# Nanobody variants against a NIPSNAP family protein

The target was a NIPSNAP family containing protein from Pseudomonadota, or possibly one domain of it. Its site combined helices rich in aromatic residues with neighbouring strands and a loop bearing serine, glycine and threonine.

Target sequence: MFSARWQIDAKFGHKQTVLELLKKWEREIGSQVGIADLQFQIMTGSIGAREATVESHHQVESLAQLEAFFAKIGKIDAHAKWGKEMEPFVVSGTSLWNIYRIVE

Starting nanobody (VHH) sequence: AVQLQASGGGFVQPGGSLRLSCAASGFTLGVYASGWFRQAPGKEREFVSSIDINVGITNYADSVKGRFTISRDNSKNTVYLQMNSLRAEDTATYYCAKIRGRYFTEENAYWGQGTQVTVSS

The predicted pose of the binder on its target:
Amino acid sequence: MFSARWQIDAKFGHKQTVLELLKKWEREIGSQVGIADLQFQIMTGSIGAREATVESHHQVESLAQLEAFFAKIGKIDAHAKWGKEMEPFVVSGTSLWNIYRIVE
Amino acid sequence: AVQLQASGGGFVQPGGSLRLSCAASGFTLGVYASGWFRQAPGKEREFVSSIDINVGITNYADSVKGRFTISRDNSKNTVYLQMNSLRAEDTATYYCAKIRGRYFTEENAYWGQGTQVTVSS
């Protein structure tokens, strides 16, 4: 079991827009890949994590399932459009995936 | 091991075009940013272009803006560099890289084999 976490920094004054775009992603793209069954969460920095940082979390059973997830969203035109909608509001070069193995 | 294979180089006249491809094998995770770098004989390797993780923001060196276009096909795990209006100074070995990290650093990069581009009349 793995936790897949994607983060990016919002530009100053634009964090609420970035958060709404993540919620839009969940509804429009996430629904097509069954994200509701993967413990999807949207988070932002408070203490220790930077307040400008927004982050998503979901769980996968294997790295192969994670690769399948990336392949699926890569074929969804709405995902590419969503990425372009994000561009004016986020800091370039701050996108990062962290993949954790959940220790049970 | 991860393998990156750059291809599409060759000889071209000034003003011509080439399209470079970089295919990855061994792992195909979308957690890597992709980039193109080049190195001319006797010079340091320099950044050409990159495309960011997930959101697909593109960046270009000033010397290639408006002439080069980076793109990717995540379903094929392949990155492309369309090079138009080529000039003699574009002559170099071109390298593709997969980069993991918040910032573009060489310590987080996997490098492919280079492909030679020669622009000569």

The structures and binding effects here were all predicted, and experiments might show otherwise. Residues are numbered sequentially along each chain, without an antibody scheme. Each design was made from, and compared with, the best one so far, called the reference, which at first was the starting nanobody.

## Design 1: G30Y

The binder's G30, in CDR1, only grazed the target's F70 and W97. Changing it to tyrosine weakened predicted binding. The design had no reliable pose, so a lack of room for the ring was only one possible explanation.

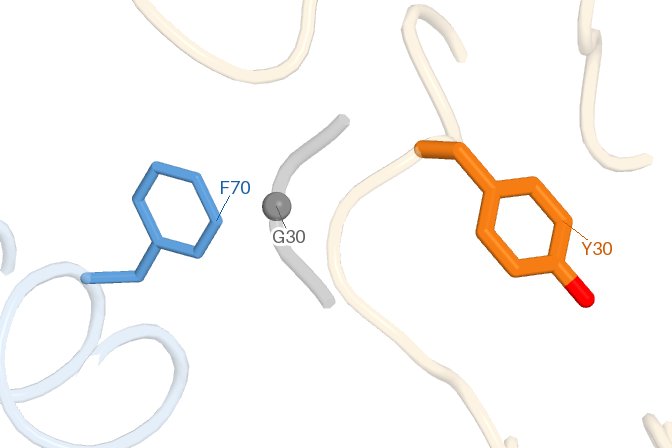
G30Y overlaid on the reference pose, with the old residue in gray, the new one in orange and the target's F70 in blue. Only one of the repeated predictions is pictured each time, with dashes for its possible hydrogen bonds; the description keeps to bonds found in a majority of the models.

## Design 2: L29V

Next door, L29 made marginal contact with the target's L63 and E67. Predicted affinity decreased with valine there, and the complex could not be modelled with confidence. Since the leucine hardly reached the target, it may have mattered more for the shape of CDR1.

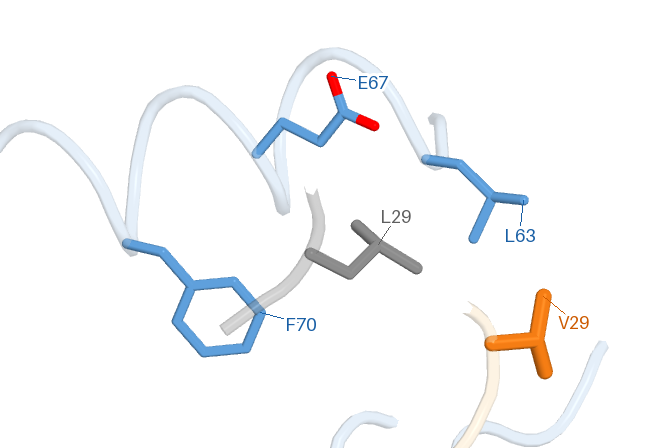
L29V overlaid on the reference pose, near target residues L63, E67 and F70.

## Design 3: R102Y

In CDR3, R102 hydrogen-bonded to the target's Q7, formed a salt bridge with D9 and lay against L96. Tyrosine in its place gave weaker predicted binding and no dependable pose. A neutral, rigid ring probably could not replace a flexible, positive side chain beside that aspartate.

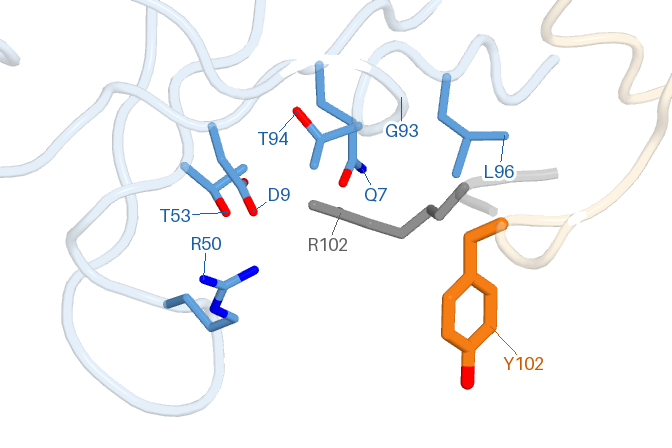
R102Y placed on the reference pose, with target residues including Q7, D9 and L96.

## Design 4: V31F

V31 of CDR1 rested against the target's F70 and W97. When it became phenylalanine, predicted affinity decreased. No convincing pose emerged, but the space beside those rings may have been too small for another.

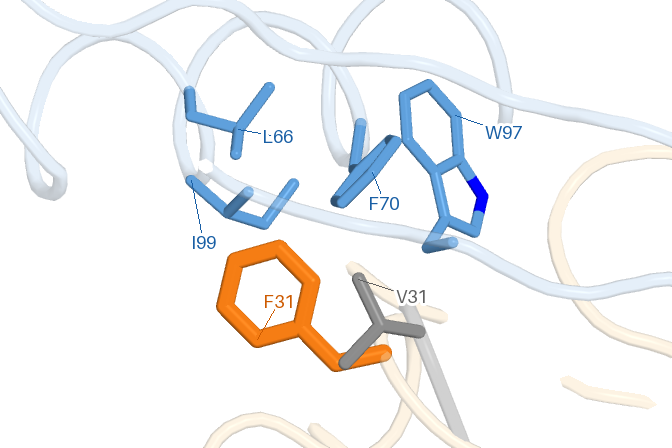
V31F among the target's L66, F70, W97 and I99.

## Design 5: R102N

Asparagine replaced R102, the binder's link to target residues Q7, D9 and L96. Predicted binding was weaker, and the nanobody's placement was uncertain. Asparagine can form hydrogen bonds, but like tyrosine it carries no charge, which suggested that polarity alone was insufficient here.

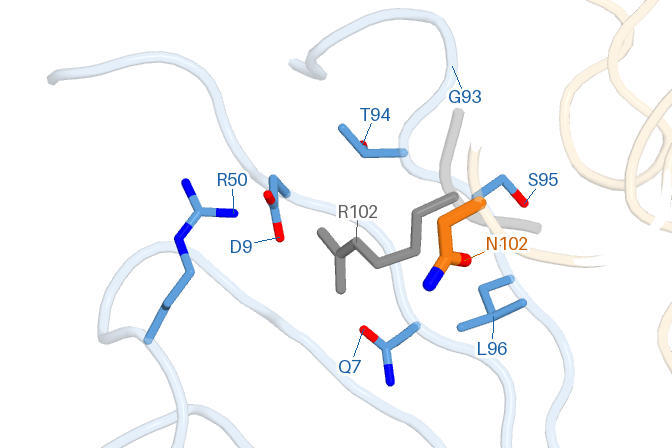
R102N superimposed on the reference pose, with target residues including Q7, D9 and L96.

## Design 6: N59S

N59, in CDR2, hydrogen-bonded to S92 in the target's loop. Shortening it to serine decreased predicted affinity. There was no trustworthy pose to inspect, though serine may simply have lacked the reach.

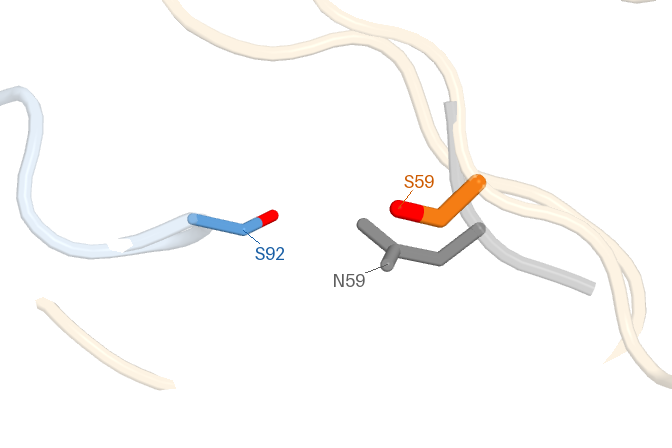
N59S beside the target's S92.

## Design 7: Y103Q

Y103 of CDR3, which had no persistent contact with the target, became glutamine. The result was weaker predicted binding, without a well-defined complex. The contacts did not explain the loss.

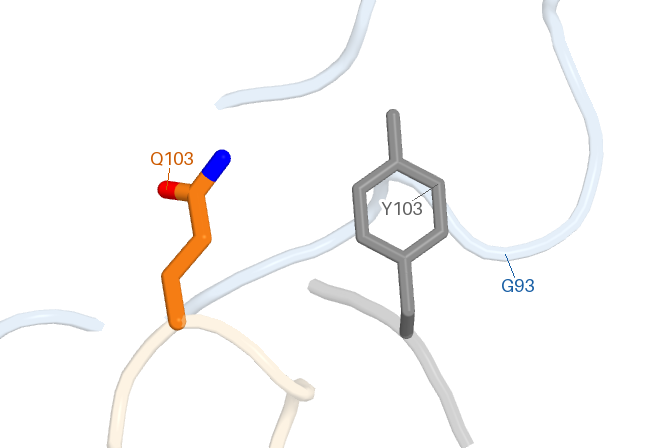
Y103Q overlaid on the reference pose, near the target's G93.

## Design 8: G30K

Lysine took the place of G30, at the fringe of the target's F70 and W97. Predicted affinity decreased, so the starting nanobody remained the reference. The pose was again uncertain. With both tyrosine and lysine disfavored, this position probably needed glycine's small size or backbone freedom.

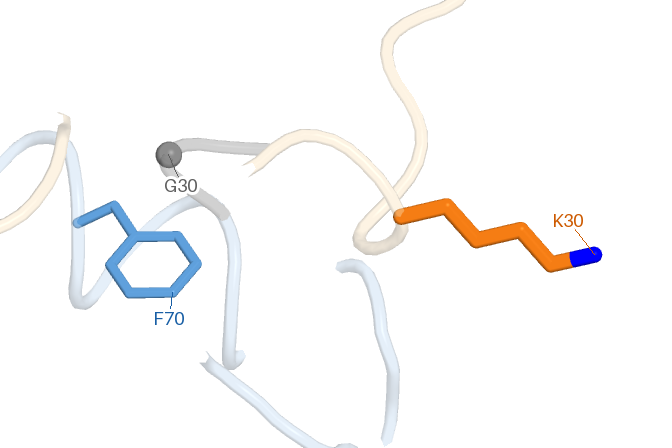
G30K placed on the reference pose, next to the target's F70.

## Design 9: N54F

In CDR2, N54 lay against the target's W6 and hydrogen-bonded to H79. Changing it to phenylalanine made predicted binding stronger, and this design became the reference.

The new ring sat among the target's W6, W25, F69, F70, H79, W82 and W97, while its backbone hydrogen-bonded to H79. Such an aromatic pocket likely suited a large nonpolar ring better than a small amide, which is costly to remove from water. The gain came even though the binder's V55 lost contact with target M86, and its I57 with target S92.

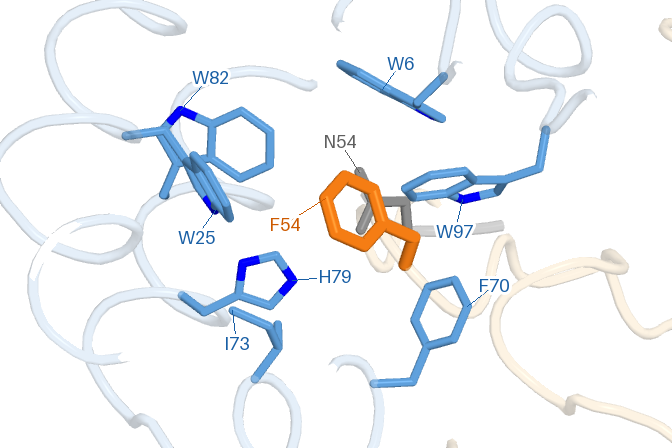
N54F with the target's W6, W25, F70, I73, H79, W82 and W97.

## Design 10: T28H

T28 of CDR1 both touched and hydrogen-bonded to the target's E67. Histidine left predicted affinity about the same and was not kept. It only brushed E67, while the binder's R102 gained a hydrogen bond to the backbone of target T94. Either the threonine's bond contributed little, or the new one offset its loss.

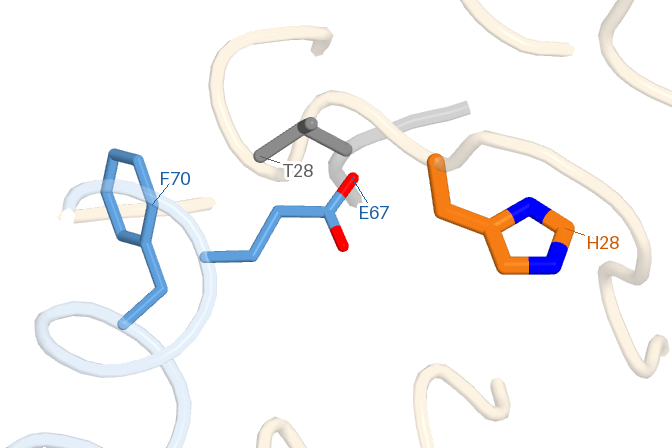
T28H near the target's E67 and F70.

## Design 11: T28Y

The same threonine, with its bond to target E67, was changed to tyrosine. Predicted binding was essentially unchanged, and the reference stood. The ring leaned on the target's L63 and E67 without the hydrogen bond, further suggesting that this bond was dispensable.

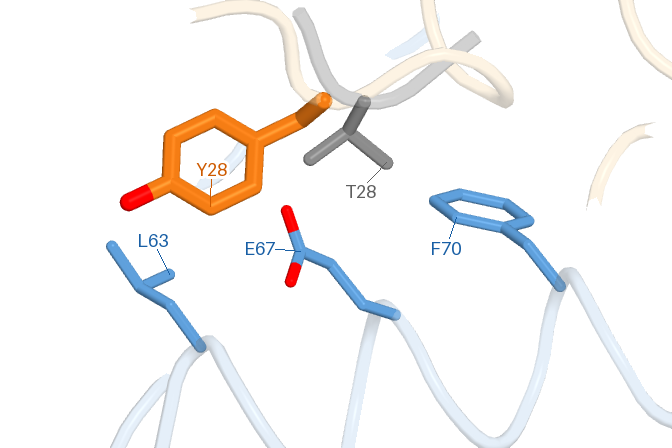
T28Y alongside target residues L63, E67 and F70.

## Design 12: Y103Q

Glutamine replaced Y103 again, now in the F54 background, where the tyrosine skimmed the target's G93 and T94. This time predicted affinity held about level, and the change was not carried forward. Q103 made no lasting target contact, and the binder's T28 lost its packing against target E67. Perhaps F54 made the interface more tolerant than it had been in design 7.

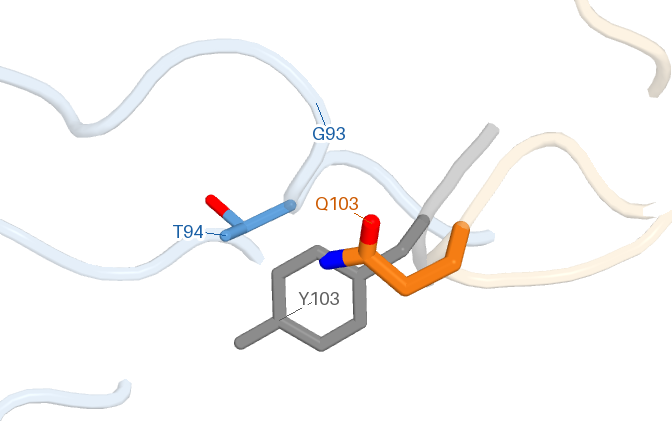
Y103Q beside the target's G93 and T94.

## Design 13: V55Q

V55, in CDR2, sat against the target's W6 and W82. With glutamine there, predicted binding was far weaker. No reliable pose was found, but a longer, polar side chain was probably a poor match for the tryptophans that also lined the F54 pocket.

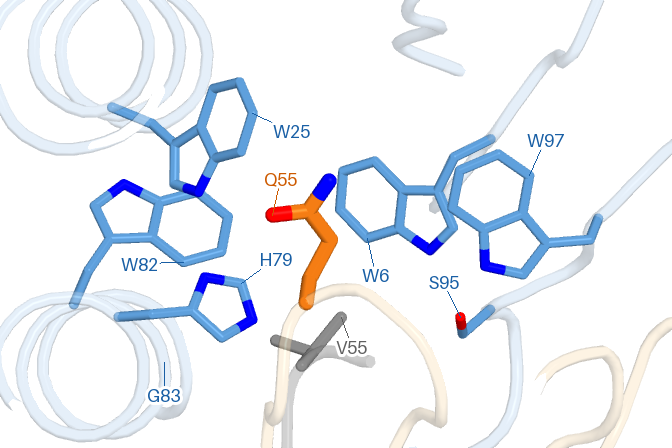
V55Q with surrounding target residues, including W6, H79, W82 and W97.

## Design 14: F104S

F104 of CDR3 had no consistent contact with the target and was changed to serine. Predicted affinity increased, making this design, with both N54F and F104S, the reference.

The serine did not engage the target either. Elsewhere, the binder's N59 settled against target S92, while its R102 lost the hydrogen bond to Q7 and the salt bridge with D9. These contacts did not account for the gain, which may have arisen indirectly through the conformation of CDR3.

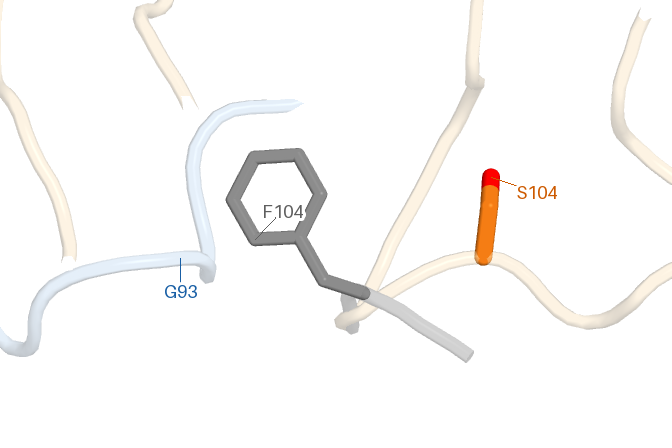
F104S shown with the target's G93.

## Design 15: N59Q

The binder's N59, now resting on target S92, was lengthened to glutamine. This made little difference to predicted binding, so asparagine stayed. Q59 touched the same serine. Taken with N59S, the result suggested that either amide could span a gap that a shorter side chain could not.

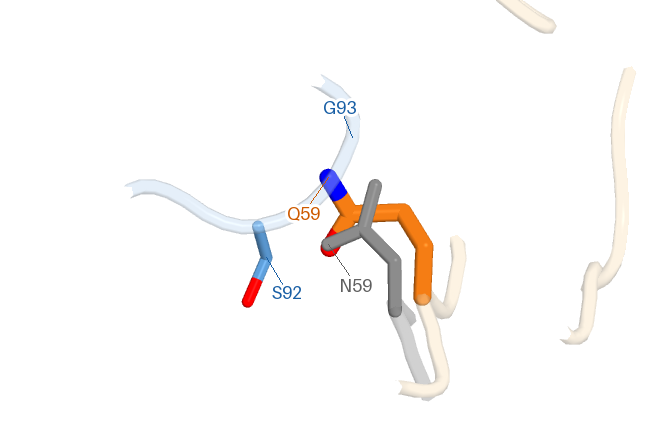
N59Q next to the target's S92 and G93.

## Design 16: R100P

R100, in CDR3, hydrogen-bonded to the target's N98 and to the backbone of W97. Substituting proline decreased predicted affinity. P100 had no stable target contact, and the binder's N59 no longer packed against target S92. The lost hydrogen bonds were a likely cause, although proline may also have constrained the loop unfavorably.

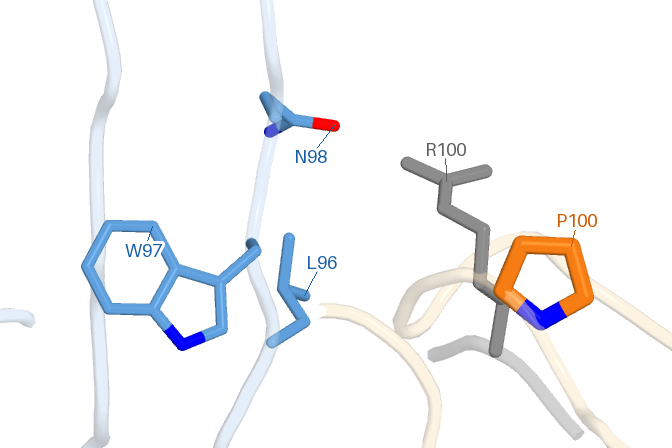
R100P by target residues L96, W97 and N98.

## Design 17: V31F

Phenylalanine again replaced V31, which in this reference contacted the target's F70, W97 and I99. As before, predicted binding was weaker. The ring lay against the target's L66 and E67 instead. The binder's R100 lost its bond to the backbone of target W97, though R102 regained the salt bridge with D9. Both V31F results were consistent with a recess that fitted valine but could not hold a ring.

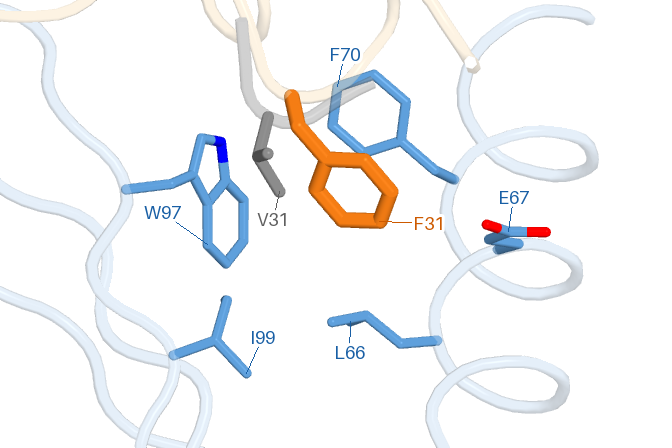
V31F with the target's L66, E67, F70, W97 and I99.

## Design 18: I53P

I53 of CDR2 had touched the target's S95 and W97 in the starting nanobody, but held no steady contact in the reference. Changing it to proline strengthened predicted binding, and the change was kept.

P53 nestled against S95 and W97 and made a backbone hydrogen bond to S95. The binder's D52 traded its bond to target S95 for one to the backbone of G93. Binder residues T28 and V55 gained contact with target F70 and M86 respectively, while F54 and N59 lost their packing against F70 and S92. Proline restricts the backbone, so it may have held CDR2 in a shape suited to this surface.

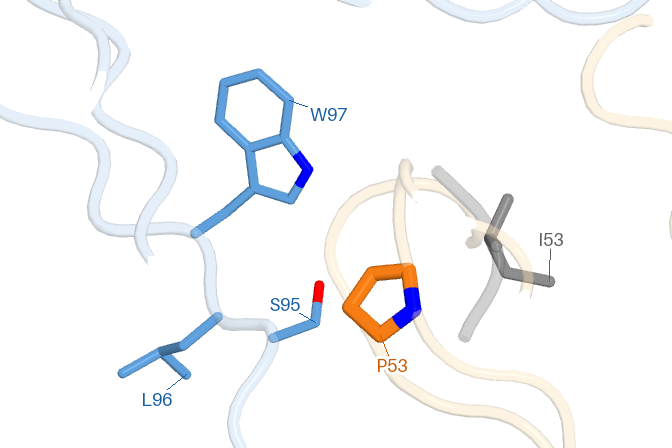
I53P beside the target's S95, L96 and W97.

## N54F, F104S and I53P together

Design 18 was the best overall, carrying N54F, F104S and I53P. Its predicted binding was far stronger than that of the starting nanobody, and its interface was modelled with moderate confidence.

Final sequence: AVQLQASGGGFVQPGGSLRLSCAASGFTLGVYASGWFRQAPGKEREFVSSIDPFVGITNYADSVKGRFTISRDNSKNTVYLQMNSLRAEDTATYYCAKIRGRYSTEENAYWGQGTQVTVSS

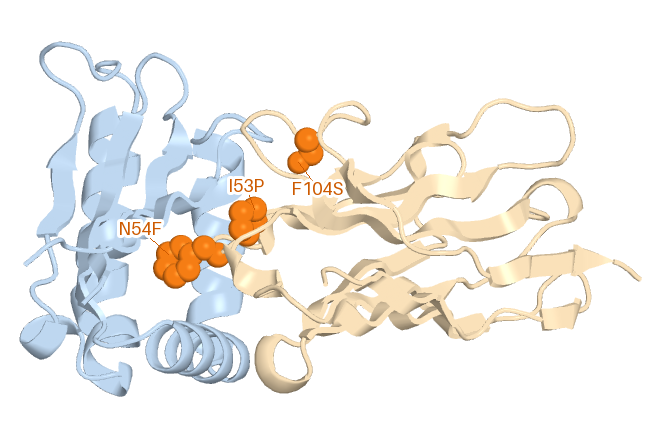
The whole final complex, with the target in pale blue, the binder in pale orange and the changed side chains P53, F54 and S104 as orange spheres.

## What this target wants from a binder

The predictions favored a nonpolar centre in CDR2: phenylalanine at binder position 54 in the target's aromatic pocket, valine at 55 against W6 and W82, and proline at 53 against S95 and W97. In CDR1 they favored leucine at 29, glycine at 30 and a compact hydrophobic residue at 31, facing the target's F70 and W97. Position 28 accepted threonine, histidine or tyrosine.

Around that centre, the preferred contacts were polar, with an amide at binder position 59 reaching target S92 and arginine at 102 near Q7 and D9. Arginine was also preferred to proline at 100, although neither arginine kept its bonds in every improved design. Serine was favored over phenylalanine at 104, for reasons the contacts left open.

The change most strongly disfavored by the predictions was polar glutamine at 55. They also argued against bulk at 30 or 31, shorter side chains at 29 or 59, and the loss of charge at 102. Glutamine at 103 was tolerated only once F54 was present, and brought no predicted benefit.